Mutations in a minibinder against an Oceanospirillaceae antibiotic biosynthesis monooxygenase

The starting design is a 78-residue minibinder that lays its first and third helices against an antibiotic biosynthesis monooxygenase from Oceanospirillaceae. Every structure and binding effect described here is computed, not measured.

Target sequence: MHTTLNATAANLNNSFEIIALQFRADVDFAAQETAMANLNAVVQTAEGFKSRDYYYSEENGHWIEFIVWENEAAAKAASKAMMRNDEAIAVFCLVDEKTMLFSHYQHKGGIAA

Starting design: MKTKKEKEFETRVEIYKVLFGIAVDFMDAQDELNDESKKKLAKLLSEEAKRQGYNKLELKIVGQAKGNTSIFFDVYRN

Predicted structure:
Amino acid sequence: MHTTLNATAANLNNSFEIIALQFRADVDFAAQETAMANLNAVVQTAEGFKSRDYYYSEENGHWIEFIVWENEAAAKAASKAMMRNDEAIAVFCLVDEKTMLFSHYQHKGGIAA
Amino acid sequence: MKTKKEKEFETRVEIYKVLFGIAVDFMDAQDELNDESKKKLAKLLSEEAKRQGYNKLELKIVGQAKGNTSIFFDVYRN
Repeated sequence: MHTTLNATAANLNNSFEIIALQFRADVDFAAQETAMANLNAVVQTAEGFKSRDYYYSEENGHWIEFIVWENEAAAKAASKAMMRNDEAIAVFCLVDEKTMLFSHYQHKGGIAA
Repeated sequence: MKTKKEKEFETRVEIYKVLFGIAVDFMDAQDELNDESKKKLAKLLSEEAKRQGYNKLELKIVGQAKGNTSIFFDVYRN
């Protein structure tokens, strides 16, 4: 039996960054996939980075990013740093800004199967 | 040799770098973004976008933590 102590209480200060977006109509799907993957290199060296997952829905053509930061200060510092990061900016210019939802959340509960 | 589409993309990236630079510098100088400073920022970004040949800028500002606000924008030509 392996028990992890990092699944709940130790991570209560974590900040959960959730982003929903669509790309501009003239950005084909392969370019969208490339842009989303390119953000991995941008975030993975940021102080306080814990994980990044991203998802696509063929139903509506939307992407979701789910990023876990050690705390809110780390998440906000990373957001600011991305605005000066050339590789992140190259992705941002492909996004349809009107479709973006972007916020930071605190974990409030969950269940697992 | 770069294609026309690649040159247009690079041009768009360059304007975004300029606009984000303005936004970050502005936000670094503020204790907070209130309604008045948000209007000032929108004006600064719109003026630079216009100088670069774009006649409209759409701006979305999220968060108001000191020195840590997320900014999204689009620029348009007509």

Along binder helix 1, F9, V13, Y16, F20, V24 and M27 cover a hydrophobic strip formed by target M83, I89, A90, F92, C93 and L94. Salt bridges join binder K17 to target D86, and binder D25 and D28 to the basic patch at target K80 and R84. Helix 3 rests against target E97, M100 and F102. Each variant is compared with the parent sequence, the best design up to that point, and its mutations are carried forward only where stated.

1. R12E with Y16M is predicted to diminish binding. Glutamate turns a like-charge pairing with target R24 into a salt bridge, but gives up the arginine's packing and hydrogen bond with target C93. Binder D74 also loses its own bridge to R24, so the charge reversal may gain little. Methionine keeps the tyrosine's partners, target F92 and C93.

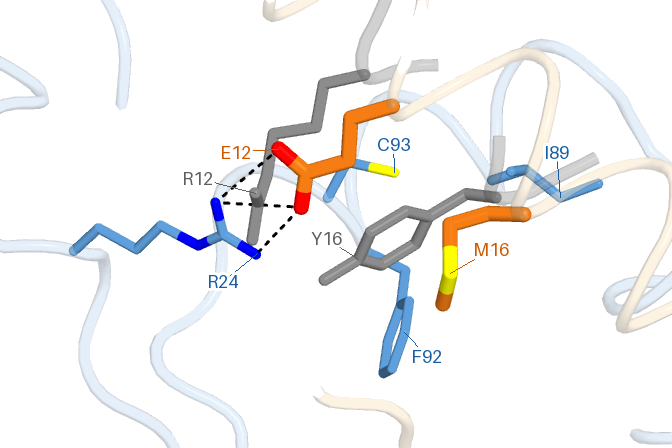
Y16M and R12E beside target R24, I89, F92 and C93, with old side chains gray, new ones orange and target residues blue. These views use one predicted model apiece and draw its polar contacts as dashes; the description keeps to bonds found in a majority of the models.

2. With Y16I and N68F, predicted affinity falls. Where the asparagine only grazes target K76, phenylalanine lies against K76, S79, F102 and H104. The shorter isoleucine, however, trades target F92 for I89, and losing that aromatic contact may outweigh the gain on helix 3.

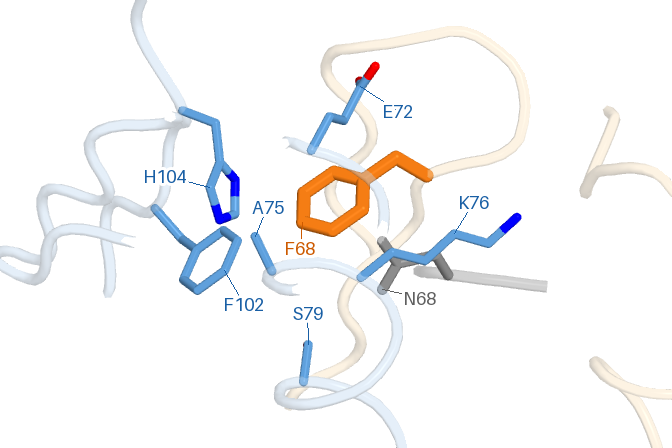
N68F near target K76, S79, F102 and H104, with the old binder laid onto the new pose.

3. F73Y with D74K lowers predicted affinity. Either ring at binder position 73 merely brushes target E97. Lysine removes the aspartate's like-charge pairing with target D96 and E97, but forfeits the salt bridge to target R24 and sits near target K98, plausibly exchanging one repulsion for another.

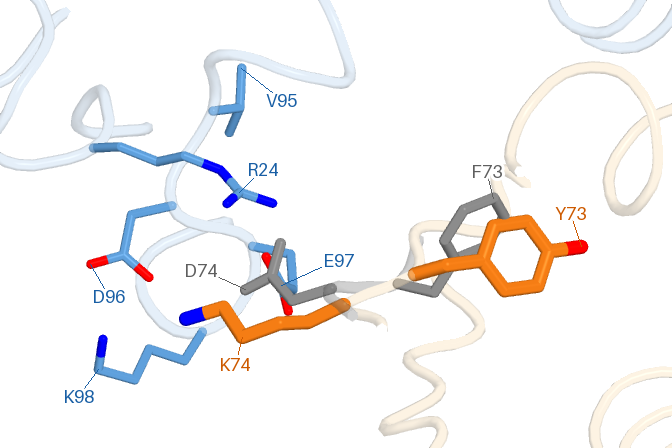
D74K and F73Y beside target R24, D96, E97 and K98.

4. F20L and V24L together are predicted to diminish binding. Binder L20 still meets target M83 and I89 but no longer reaches F92. L24 keeps the valine's partners, while nearby binder M27 loses target M83. The hydrophobic strip appears less well covered.

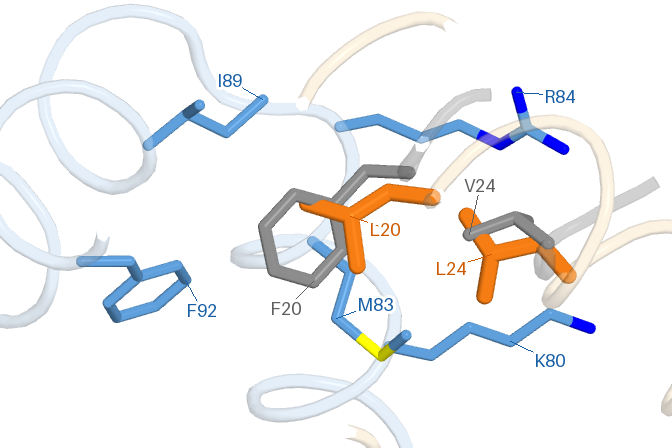
V24L and F20L beside target K80, M83, R84, I89 and F92.

5. With V13A and F20G, predicted affinity falls sharply, and the binder cannot be placed reliably. In the parent sequence, V13 covers target A90 and F20 covers target M83, I89 and F92. Both mutations strip away nonpolar surface, and glycine may also loosen the helix.

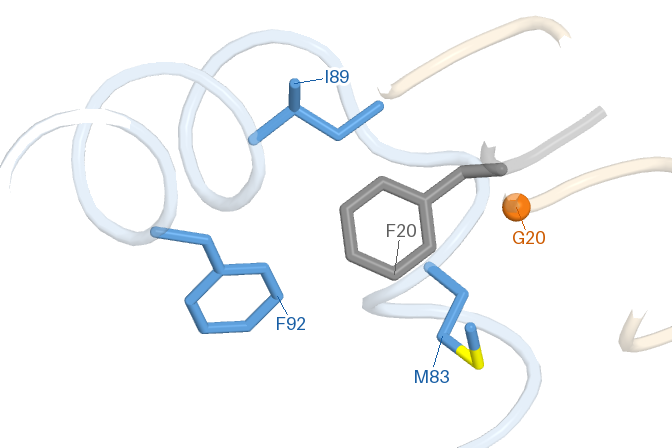
F20G beside target M83, I89 and F92.

6. K17G with F20D is predicted to diminish binding greatly. No dependable pose emerges, so any explanation rests on the old contacts. Glycine cannot form the lysine's salt bridge to target D86, and aspartate would put a charge against nonpolar target M83, I89 and F92.

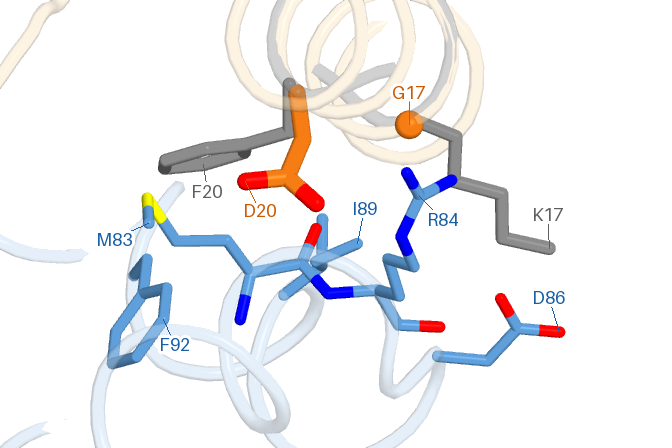
F20D and K17G laid onto the parent's pose, near target M83, D86, I89 and F92.

7. G67R with N68Y leaves predicted affinity about the same. Neither new side chain holds a steady contact with the target, and the old residues offer only the asparagine's glancing touch on target K76, so little seems to be gained or lost.

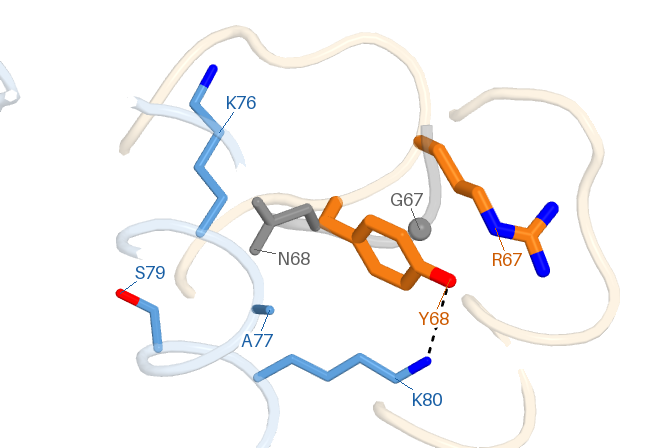
N68Y and G67R with target K76, A77, S79 and K80.

8. R12Q with K17A brings a large fall in predicted affinity, and the binder's placement becomes uncertain. The mutations remove the arginine that hydrogen-bonds to the backbone of target C93 and the lysine that pairs with target D86. Either loss could unsettle helix 1.

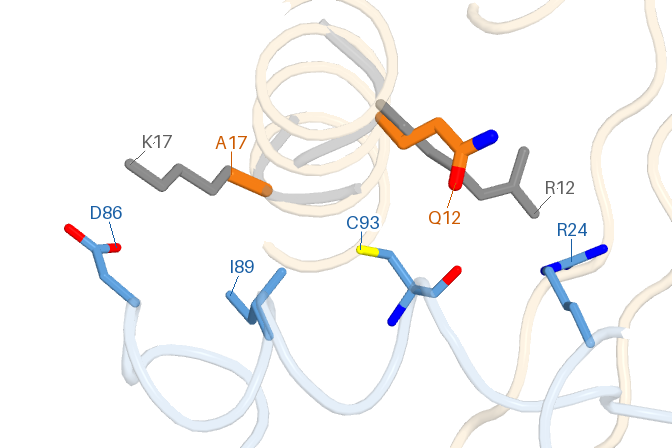
K17A and R12Q laid onto the parent's pose, near target R24, D86, I89 and C93.

9. F9W with Y16I is predicted to diminish binding. Tryptophan retains target C93 and L94 but exchanges A90 for R24, while isoleucine keeps only target C93. As in variant 2, losing the tyrosine's contact with target F92 may contribute.

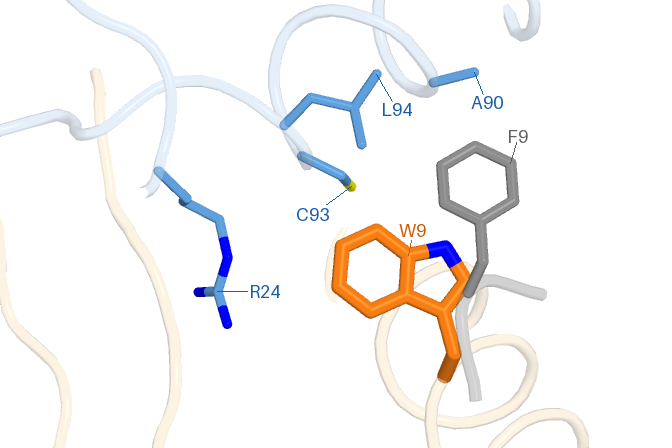
F9W beside target R24, A90, C93 and L94.

10. With K17Y and M27I, predicted affinity falls steeply, leaving no trustworthy pose. Tyrosine lacks the charge that pairs the lysine with target D86, and branched isoleucine may not reach target M83 as methionine does.

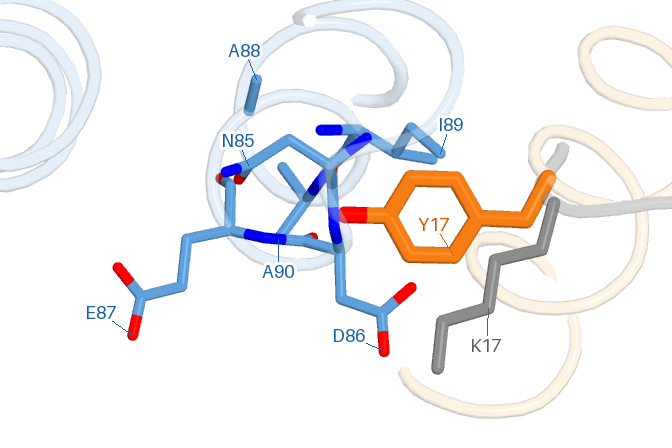
K17Y laid onto the parent's pose, near target D86, I89 and A90.

11. V13F with N68Y is predicted to boost binding. Phenylalanine extends the valine's contact with target A90 to D86 and I89. Tyrosine settles against target K76 and H104, and binder Q64 gains a hydrogen bond to that histidine. Both rings plausibly bury more surface, though neither mutation is tested alone. This variant becomes the parent sequence.

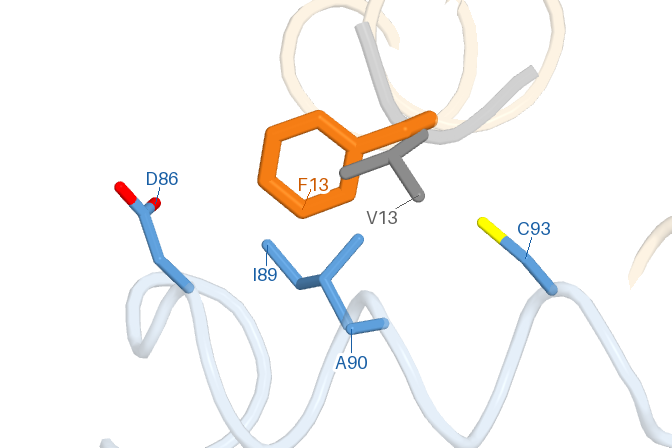
V13F beside target D86, I89, A90 and C93.

12. F13M with F73L makes little difference to predicted affinity. Methionine covers target D86, I89 and A90 as the ring does and adds C93, suggesting that a flexible nonpolar chain also serves here. Binder position 73 still only skims target E97, and Q64 loses its hydrogen bond to target H104.

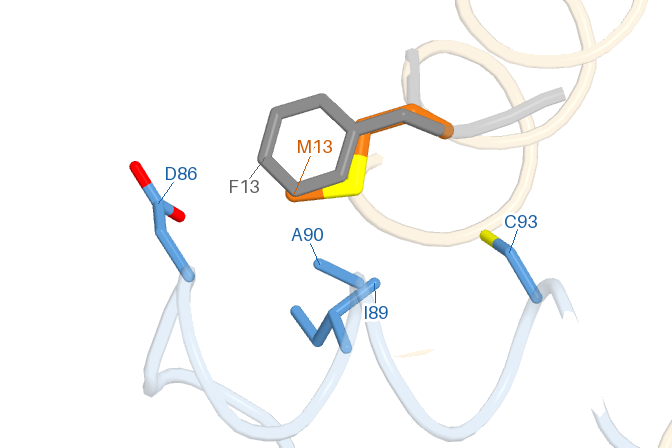
F13M beside target D86, I89, A90 and C93.

13. With T69I and Y76L, predicted affinity rises greatly, and the pose shifts. Binder Y76 hydrogen-bonds to target K98, whereas binder L76 lies against target K76 and K80, probably along their nonpolar stems. Binder Y68 now sits on target F92, E97 and M100 and hydrogen-bonds to the backbone of F92 and V95, while binder F72 meets target S79, M83, F92 and F102. Position 69 stays at the fringe of target M83. The gain may come from this reseating of helix 3 and cannot be assigned to either mutation. Both enter the parent sequence.

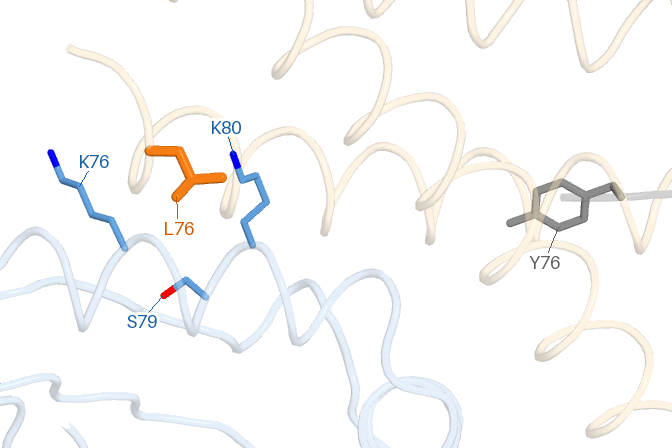
Y76L near target K76, S79 and K80, with the old binder laid onto the new pose.

14. F20L with F72V leaves predicted binding essentially unchanged. Leucine keeps only target M83, and valine only target M83 and F102, so both let go of F92. Binder D28 gains a salt bridge to target R84, but the contacts do not fully explain why the smaller side chains are tolerated.

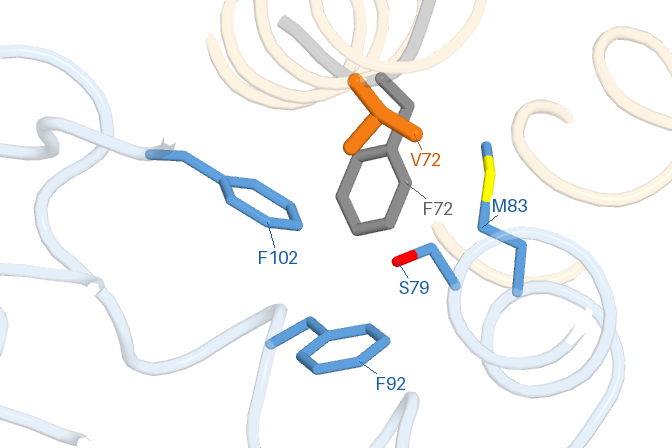
F72V beside target S79, M83, F92 and F102.

15. With F13V and Y68F, predicted affinity holds roughly level. Valine gives up target D86, I89 and A90, keeping C93. Binder F68 lacks the tyrosine's hydrogen bonds but stays against target F92, E97 and M100 and adds packing with V95. In this pose, neither the ring at position 13 nor the hydroxyl at 68 appears essential.

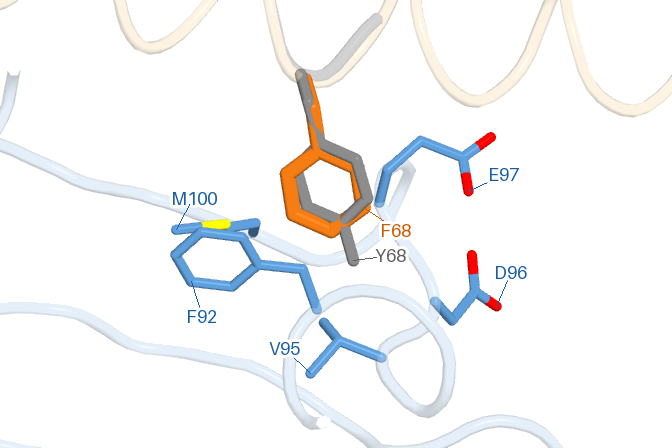
Y68F beside target F92, V95, E97 and M100.

16. R12Y with Y16Q is predicted to diminish binding severely, and the binder changes position. Y12 keeps target C93 and removes the like charge near target R24, but Q16 loses target I89 and F92. A polar amide probably suits this hydrophobic patch poorly, although the mutations' effects cannot be separated.

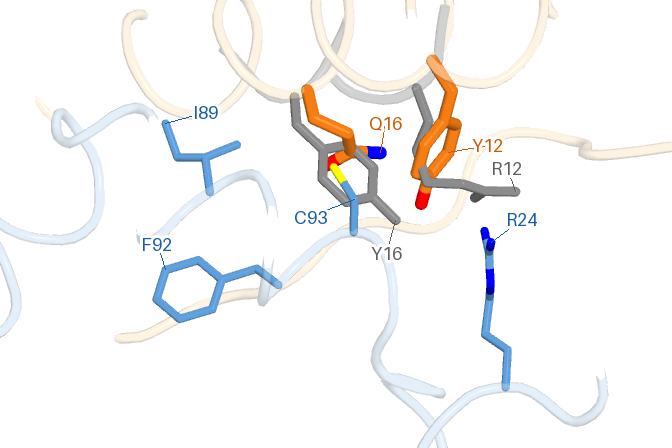
Y16Q and R12Y beside target R24, I89, F92 and C93.

17. With K17V and I71F, predicted affinity falls sharply, and no pose can be assigned with confidence. Valine cannot keep the salt bridge to target D86, and phenylalanine may be too bulky where binder I71 fits against target M100 and F102.

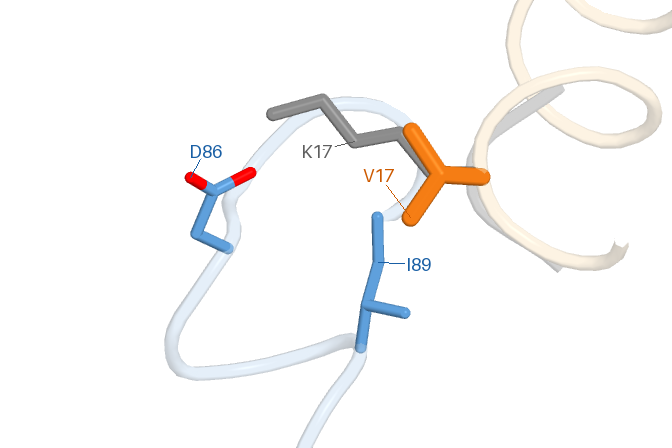
K17V laid onto the parent's pose, near target D86 and I89.

The best design overall is variant 13, which carries V13F, N68Y, T69I and Y76L. Its predicted binding is far better than that of the starting design, and its interface is modelled with confidence.

Final design: MKTKKEKEFETRFEIYKVLFGIAVDFMDAQDELNDESKKKLAKLLSEEAKRQGYNKLELKIVGQAKGYISIFFDVLRN

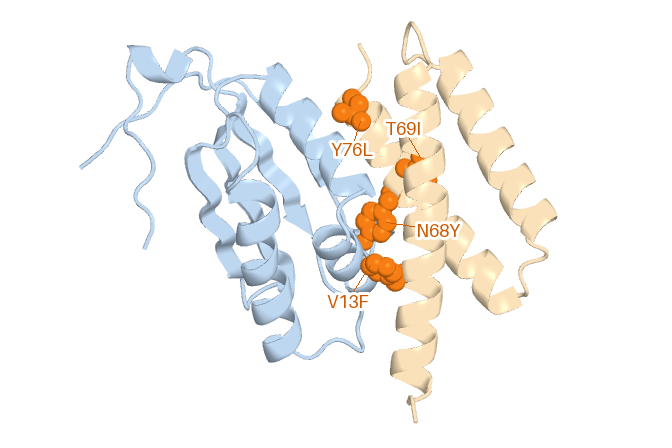
The whole final complex, with the target pale blue, the binder pale orange and side chains that differ from the start as orange spheres.

The predictions favor a binder whose first helix covers the target's strip from M83 to L94 with nonpolar side chains at positions 9, 13, 16, 20, 24 and 27. Tyrosine is favored at 16, while 13 accepts phenylalanine, methionine or, in the final pose, valine. Position 20 suits phenylalanine, with leucine tolerated only in the later pose, alongside F72V. Complementary charges border the strip, with binder K17 facing target D86, and binder D25 and D28 facing target R84 and K80. On helix 3, the favored arrangement has an aromatic ring at 68 against target F92 and M100, nonpolar residues at 71, 72 and 75 around target F102, and leucine at 76, introduced together with isoleucine at 69.

The predictions argue against glycine or aspartate at binder position 20 and against replacing R12, Y16 or K17. Every variant lacking K17 loses a reliable pose, and removing R12 brings no predicted gain despite its closeness to target R24. Because all mutations come in pairs, these preferences for single positions remain inferences.